Researcher: The target is the TonB C-terminal domain-containing protein from Sphingomonas, possibly just one domain of it. The site combines an exposed strand with neighbouring helices and loops.

Target sequence: MPLMLVLAAAAAALAEPTAAAPLTPVSKWNVDYGATACMLGRTYGTGKAETILALRRLPLASTLELMVYTNDRSLTMRLGQTKIGIVGGGSDDSRYESYPTQASGKRMTRMQVDATLFETLPADAVLRIAPDKMSGWAFAMPNAKAAFEALAKCNDSTAKQWGIDSTERARIAQPAKATTRPEYWIGPDDYPRTIVGKGAQGTSTVLWTIGLDGRVADCRPVVTSGEVELDKAACSAIMRHARYTPALGFDGKAMVSHATQKVTWRLPGAWSGN

Starting minibinder: MITVEKVEKFLKKYRGIEAKVKKEGNYFVAEDYYGLLFGEKVILAIKNKEYVLIFKSEDGNEFEIELISEKEKEEIEK

Co-folded model of the target and the binder:
């Protein structure tokens, strides 16, 4: 009976069911409008099995930060490699770190993911995360397309608040490229000495304009560290040291573009990574 | 003075970072490392007896600037 060959082909497709069944969400998608970053979140499971999937993106970033929060009370810090993919779609490889968080008591596992992984999603998308040194996850993501469209609209709104035309990214044929080494833009004498005695630390998110000549202009905090002198120090260092080849439009001409940087200022002993 | 070997020992013992370090002027740069911190590079920068650790994220969007304690300066300088 020739239909037996059709059943053999279907049996080969069933090799996929040996993978763990995806977690089913217990909440709708939530989009949180943060001061600098939009966050997309969804809850899976309840009680001790509660698992929160979160994705965060800065308006100008090419990657998303993917975070998984669990109720694992282990104090162990883990660092490794992970595969991340959409079933039947694209994939990415990333480094991850997993550690207990101080504020929530939850364990956070975080990684960076190329934003293009989420640009074309099927209606019944499944996200798989396969870390090399710990258990992974599979998340069923119904309504994912709409959720990521909402995240994009949130990012566009944030960019507008910052004075950035969200369509300008689409007009850039060649992005601006740093011609000085970004890792050296902020150095030892940039930490303001007048505030070290106050115990001031925190995170600034700064935004600057890259002009037609590749020079940096109009650096300002879009999220304050809570200390104006730290915010100023970040911008002063970037204004002094950052240099670029300017962005080019599709007509080959230089155009104005923007860059952002998250700068974390830490005092001795504030870090507890081990 | 401060050598590459002293910086490698400090990073391993006090930050859990095993790396090959190279000196670039007043900067000690750790690359190709396996450690507990999420970053593309770790740099110990020294200027006018000020010590900072700089952590640059893999995607380049985050910098962390950590001041080094007097105790840790002594450990590096041993």
């Amino acid at each position: 009976m020739p239909l037996m060959l059709v059943l053999a082909a279907a049996a080969a497709a069933l090799a996929e069911p040996t993978a763990a069944a995806p977690l089913t969400p217990v909440s709708k998608w939530n989009v949180d409008y943060g001061a600098t970053a939009c966050m997309l979140g969804r809850t899976y499971g309840t009680g001790k099995a509660e698992t929160i999937l979160a994705l965060r993106r800065l308006p100008l970033a090419s990657t998303l930060e993917l975070m998984v929060y669990t109720n694992d009370r282990s104090l162990t810090m883990r660092l490794g490699q992970t595969k991340i993919g959409i079933v039947g779609g694209g994939s990415d490889d990333s480094r991850y770190e997993s550690y207990p968080t101080q504020a929530s008591g939850k364990r956070m596992t975080r990684m960076q993911v190329d934003a293009t992984l989420f640009e074309t999603l099927p209606a019944d998308a499944v996200l798989r995360i396969a870390p090399d040194k710990m258990s992974g996850w599979a998340f069923a993501m119904p309504n994912a397309k709409a959720a990521f469209e909402a995240l994009a609209k949130c990012n566009d709104s944030t960019a507008k608040q910052w004075g950035i035309d969200s369509t300008e990214r689409a007009r850039i044929a060649q992005p601006a490229k740093a011609t000085t080494r970004p890792e050296y833009w902020i150095g030892p004498d940039d930490y303001p000495r007048t505030i070290v005695g106050k115990g001031a630390q925190g995170t600034s998110t700064v935004l600057w304009t890259i002009g037609l000549d590749g020079r940096v202009a109009d650096c300002r905090p879009v999220v304050t560290s809570g200390e104006v002198e730290l915010d100023k120090a970040a911008c002063s260092a970037i204004m002094r040291h950052a240099r670029y080849t300017p962005a080019l439009g599709f007509d080959g001409k230089a155009m104005v573009s923007h860059a952002t940087q998250k700068v974390t200022w830490r005092l001795p002993g504030a870090w507890s990574g081990n | 003075m401060i050598t590459v070997e002293k910086v490698e020992k400090f990073l391993k013992k006090y930050r859990g970072i095993e790396a090959k370090v190279k000196k670039e002027g007043n900067y000690f740069v750790a690359e190709d490392y396996y450690g507990l911190l999420f970053g593309e590079k770790v740099i110990l920068a020294i200027k006018n007896k000020e010590y900072v650790l700089i952590f640059k994220s893999e995607d380049g969007n985050e910098f962390e600037i950590e001041l080094i304690s007097e105790k840790e300066k002594e450990e590096i300088e041993k």

Modeller: All structures and binding effects here are computational predictions, not laboratory measurements. The binder's fifth strand pairs with target K262, T264 and R266, while its other strands cover the target's stretch from R181 to R193.

Researcher: What does the substitution F63A do? This fifth-strand ring rests against target E183, I186 and Q261.

Modeller: Predicted affinity rises, and the mutant becomes the parent sequence. Alanine gives up those contacts but keeps the backbone hydrogen bonds to target K262 and T264. The ring may have crowded the paired strands.

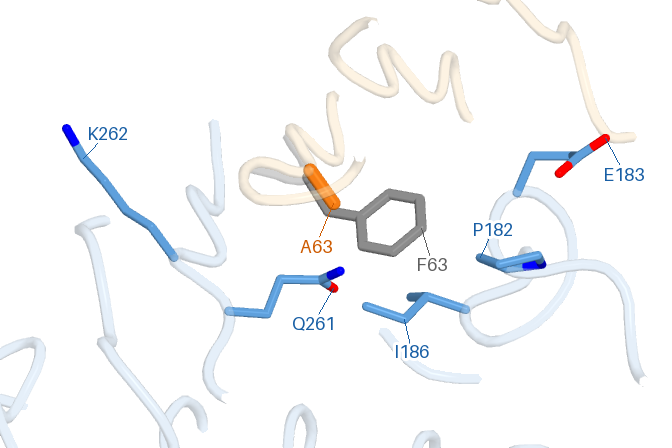
F63A near target E183, I186 and Q261, with the old side chain gray, the new one orange and target residues blue. Here and below, any dashes link polar atoms that lie close in one sampled model; a bond that most other predictions lack is treated as absent in the text.

Researcher: And L67K? Further along that strand, leucine nestles against target Y191, V196 and P268.

Modeller: It is expected to hurt badly, and no reliable binding arrangement emerges. Burying a charge in this hydrophobic patch is probably costly.

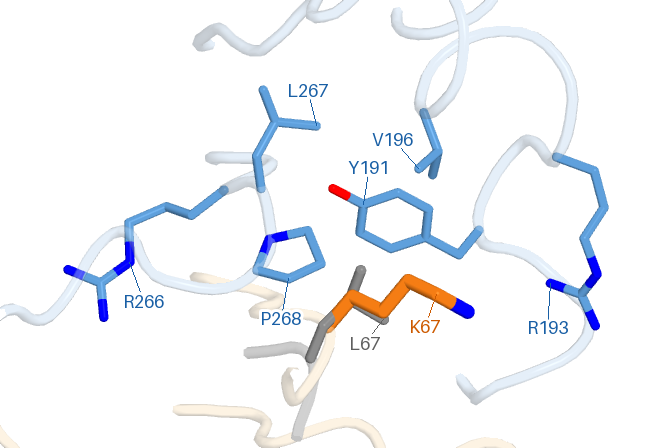
L67K beside target Y191, V196 and P268.

Researcher: What about N61K, at a loop residue whose backbone bonds to target K262?

Modeller: Predicted affinity falls, so asparagine stays. The backbone bond survives and binder F38 gains contact with target R110, which leaves the loss unexplained.

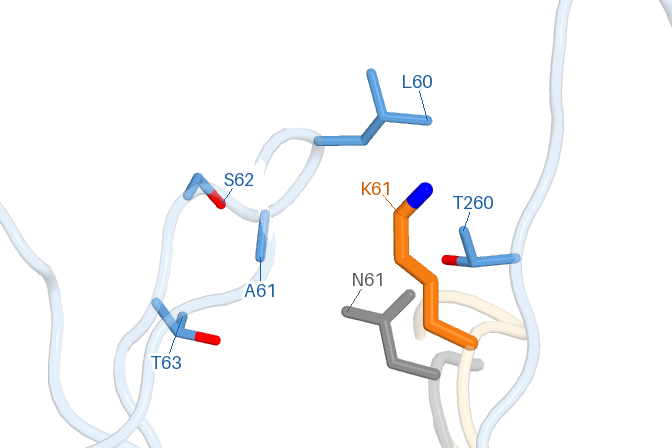
N61K near target S62, T63 and T260.

Researcher: K56L replaces a fourth-strand lysine lying against target P182 and E183.

Modeller: That is expected to help, and it joins the parent sequence. Leucine touches the same residues, while binder V29 now reaches target Y184. The position probably needs nonpolar surface more than charge.

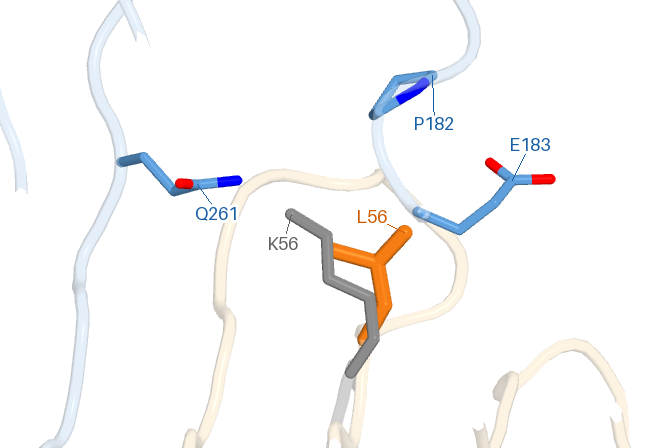
K56L with target P182, E183 and Q261.

Researcher: Consider Y27R/I46V/F55K/I65V. Y27 touches target Y184, I46 grazes target P188, and F55 has no stable partner. I65, in the paired strand, sits against target I186 and W265.

Modeller: Predicted affinity falls sharply, with no dependable placement of the binder. Losing the tyrosine ring or shortening I65 could weaken hydrophobic packing, but the substitutions cannot be judged separately.

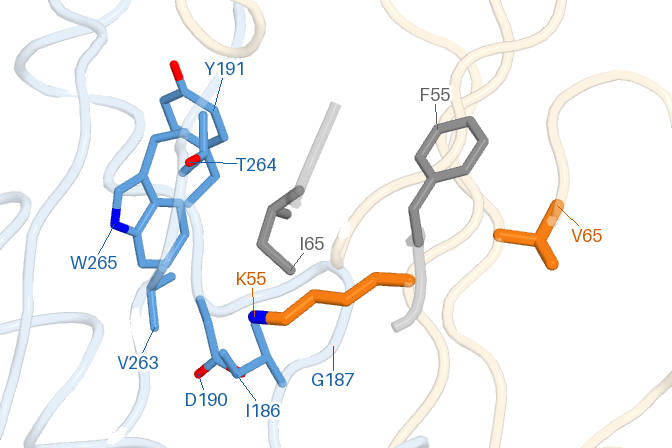
I65V and F55K laid onto the earlier design's pose, with target I186, Y191 and W265.

Researcher: How does R15E/F38L/F55Y/I68W fare? Helical R15 skims target L79, loop residue I68 skims target P268, and neither phenylalanine has a lasting contact.

Modeller: It is expected to hurt. L38 engages target R110, E15 and Y55 brush target W271, and W68 still only skims P268. Binder L67 loses target P268, which may outweigh the additions.

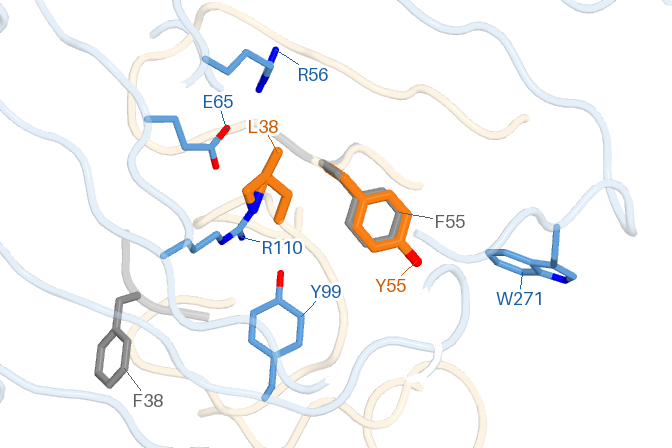
F38L and F55Y near target R110 and W271, with the old binder laid onto the new pose.

Researcher: Does N61K behave differently with L56 present? The asparagine still makes its backbone bond to target K262.

Modeller: Again predicted affinity falls. Lysine keeps the bond and adds nothing, so the contacts offer no clear cause.

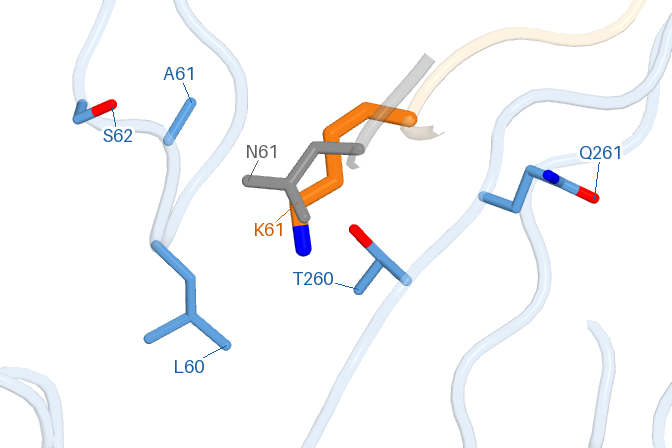
N61K near target S62, T260 and Q261.

Researcher: Take V29F/E50K/N61K/E64S. Second-strand V29 touches target Y184, and N61 bonds to target K262. Fourth-strand E50 and fifth-strand E64 form salt bridges with target R193 and R266, respectively.

Modeller: Predicted affinity rises, making this the parent sequence. F29 covers target E183 and Y184. K50 meets target P188 and pairs with D189, despite the like charge of nearby R193. K61 reaches target L58, while S64 loses its salt bridge. Broader helix coverage may explain the gain, but no substitution earns individual credit, and K61 alone was unfavorable.

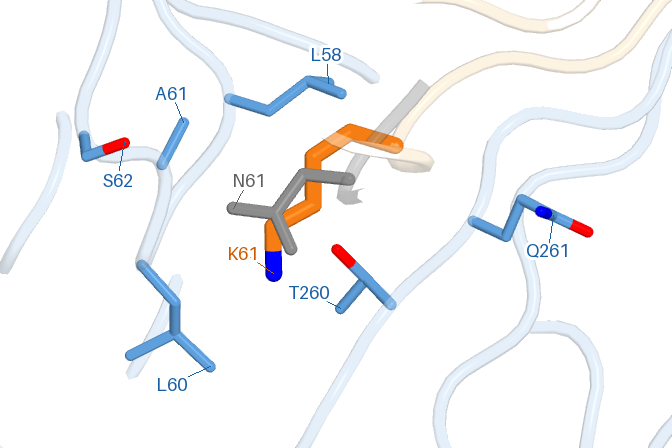
N61K with target L58, T260 and Q261.

Researcher: What of L36V/A45V/K47S/I65K? Loop residue L36 grazes target M77, E97 and Y99. Third-strand A45 and K47 touch target P188, with K47 also pairing with D189. I65 lies against target I186 and W265.

Modeller: This is expected to hurt severely, and the complex cannot be modelled with confidence. A charge at hydrophobic position 65 and the lost salt bridge are plausible causes, neither isolated here.

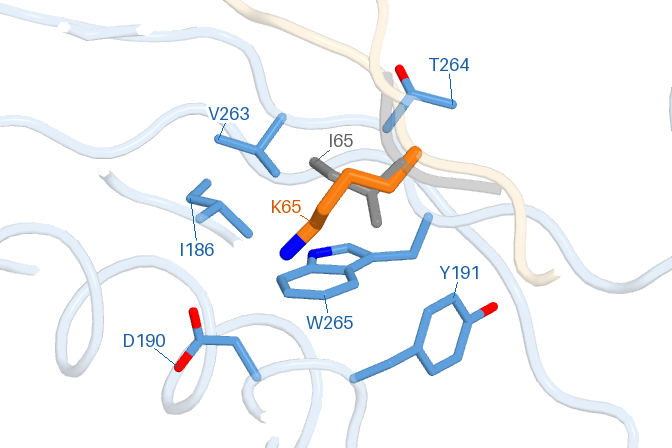
I65K laid onto the earlier design's pose, beside target I186 and W265.

Researcher: Then E24K/L56H/E62S/S69A? First-strand E24 forms a salt bridge with target R181 and a hydrogen bond with Y184. L56 touches target P182 and E183, E62 touches target K262, and S69 touches target P268.

Modeller: Predicted affinity falls steeply. K24 loses its partners, and S62 and A69 make only glancing contact. H56 keeps its neighbours and adds a hydrogen bond to target Q261. Reversing the charge facing R181 is a likely contributor, though unproven.

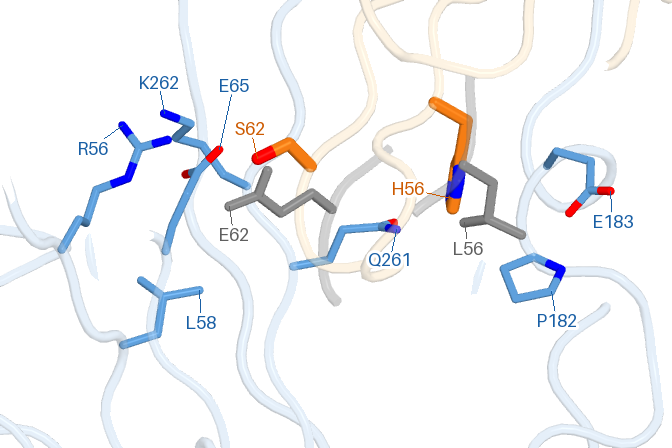
L56H and E62S near target P182, E183, Q261 and K262.

Researcher: What does F38L do alone? In the parent sequence, this loop ring contacts target E65, R110, M111 and Q112, and its backbone bonds to target E97.

Modeller: Predicted affinity is essentially unchanged, so F38 stays. Leucine settles against target L79 and E97 instead, suggesting that this loop can trade one set of contacts for another.

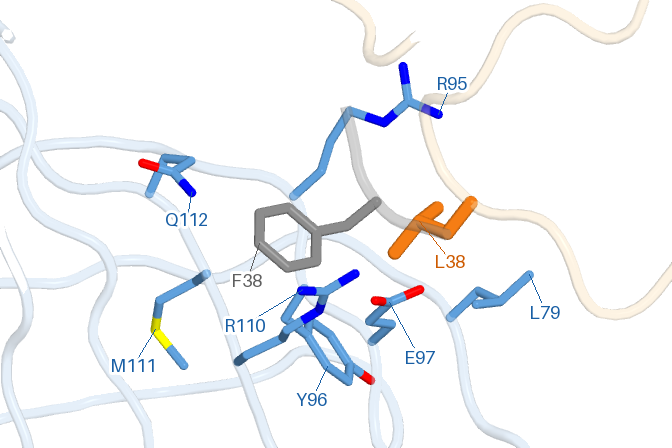
F38L among target L79, E97, R110 and Q112.

Researcher: And L67F, where leucine meets target Y191, V196 and P268?

Modeller: The substitution is expected to hurt. The ring keeps target Y191, P268 and the backbone bond to R266, and reaches L267, but loses V196. Its shape probably suits the patch less well.

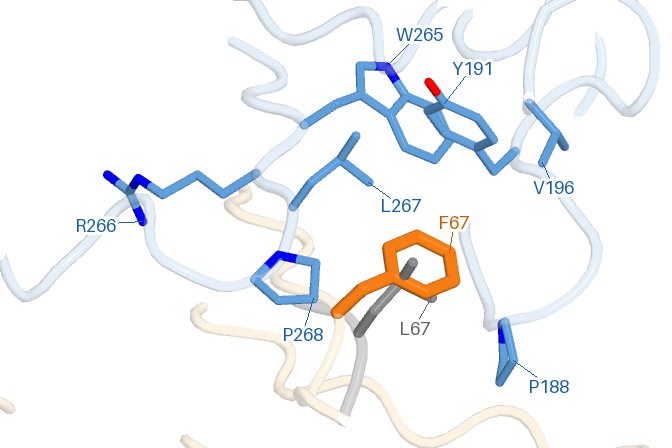
L67F with target Y191, V196, L267 and P268.

Researcher: Y33F removes a hydroxyl from a loop residue with no consistent target contact.

Modeller: Predicted affinity falls a long way. F33 has no steady partner either, yet the binder shifts, and its R15 and F55 lose target W271. The hydroxyl might support the binder's own structure, but the contacts cannot establish that.

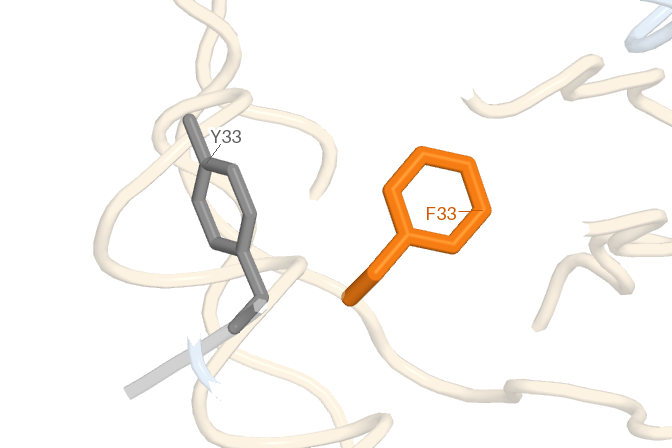
Y33F with the old binder laid onto the new pose and no target residue close enough to draw.

Researcher: What about R15Q? That helical arginine now leans on target W271.

Modeller: It is expected to hurt greatly, leaving no trustworthy bound arrangement. Arginine can stack favorably on tryptophan, which may matter in this parent sequence. Still, the earlier mutant containing R15E suffered less, so that explanation is tentative.

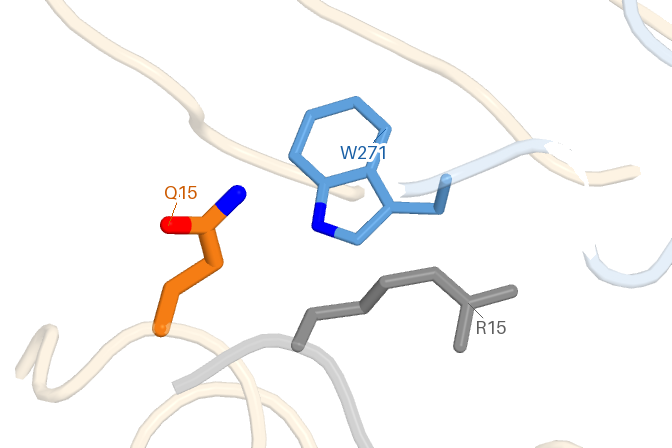
R15Q laid onto the earlier design's pose, beside target W271.

Researcher: How about F38Y/A45E/K47Q/E66D? F38 occupies the patch around target R110. A45 and K47 touch target P188, K47 pairs with target D189, and fifth-strand E66 touches target R266 and W271.

Modeller: Predicted affinity falls markedly, and the binder moves. Y38 makes a backbone bond to target R95, while D66 gains a salt bridge to target R266 and a hydrogen bond to W271. E45 and Q47 still touch target P188, but position 47's salt bridge disappears. Making this face more negative near target D189 may outweigh the new bonds.

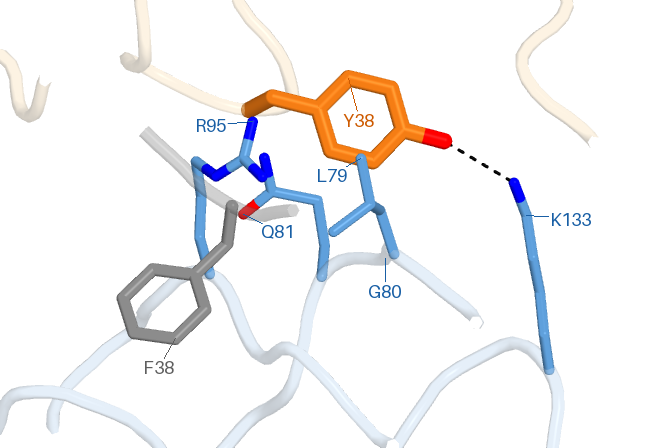
F38Y near target L79, G80 and R95, with the old binder laid onto the new pose.

Researcher: And L67I, an isomer of the leucine that touches target Y191, V196 and P268?

Modeller: That is expected to hurt, so leucine remains. Isoleucine retains target Y191, P268 and the backbone bond to R266, but misses V196, as phenylalanine does. Reaching that valine seems to depend on side-chain shape as well as hydrophobicity.

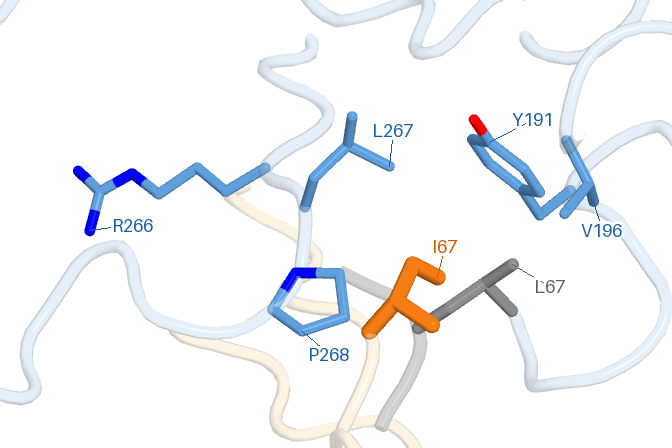
L67I with target Y191, V196 and P268.

Researcher: Which design comes out best overall?

Modeller: The one carrying V29F/E50K/K56L/N61K/F63A/E64S. Its predicted affinity is far above the start's, and its interface is modelled with confidence.

Final sequence: MITVEKVEKFLKKYRGIEAKVKKEGNYFFAEDYYGLLFGEKVILAIKNKKYVLIFLSEDGKEASIELISEKEKEEIEK

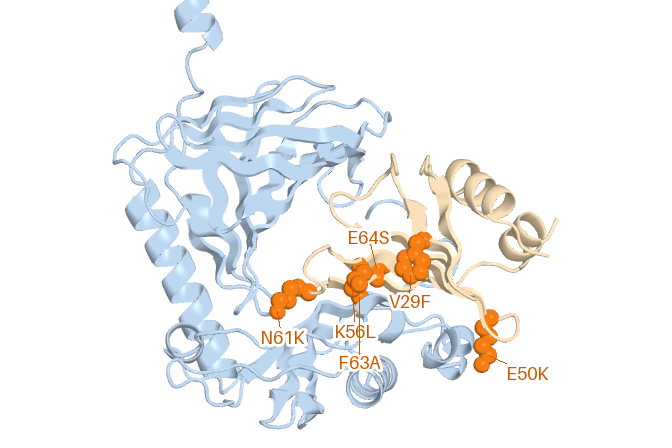
The final complex, with the target pale blue, the binder pale orange and side chains that differ from the start as orange spheres.

Researcher: What does this target want from a binder?

Modeller: The predictions favor a strand paired with target K262, T264 and R266, with small alanine at binder position 63 and leucine at 67 reaching target V196. They also favor leucine over lysine at binder position 56, against target P182 and E183.

Evidence from combined substitutions is less certain. It supports hydrophobic I65 against target I186 and W265, aromatic binder residues 27 and 29 over target Y184, acidic E24 facing target R181, and lysines at binder positions 47 and 50 near target D189.

Binder position 38 accepts phenylalanine or leucine, whereas R15 and Y33 are best kept. The predictions disfavor N61K on its own, charge in the hydrophobic patches, and exchanging L67 for isoleucine or phenylalanine merely because they are also nonpolar.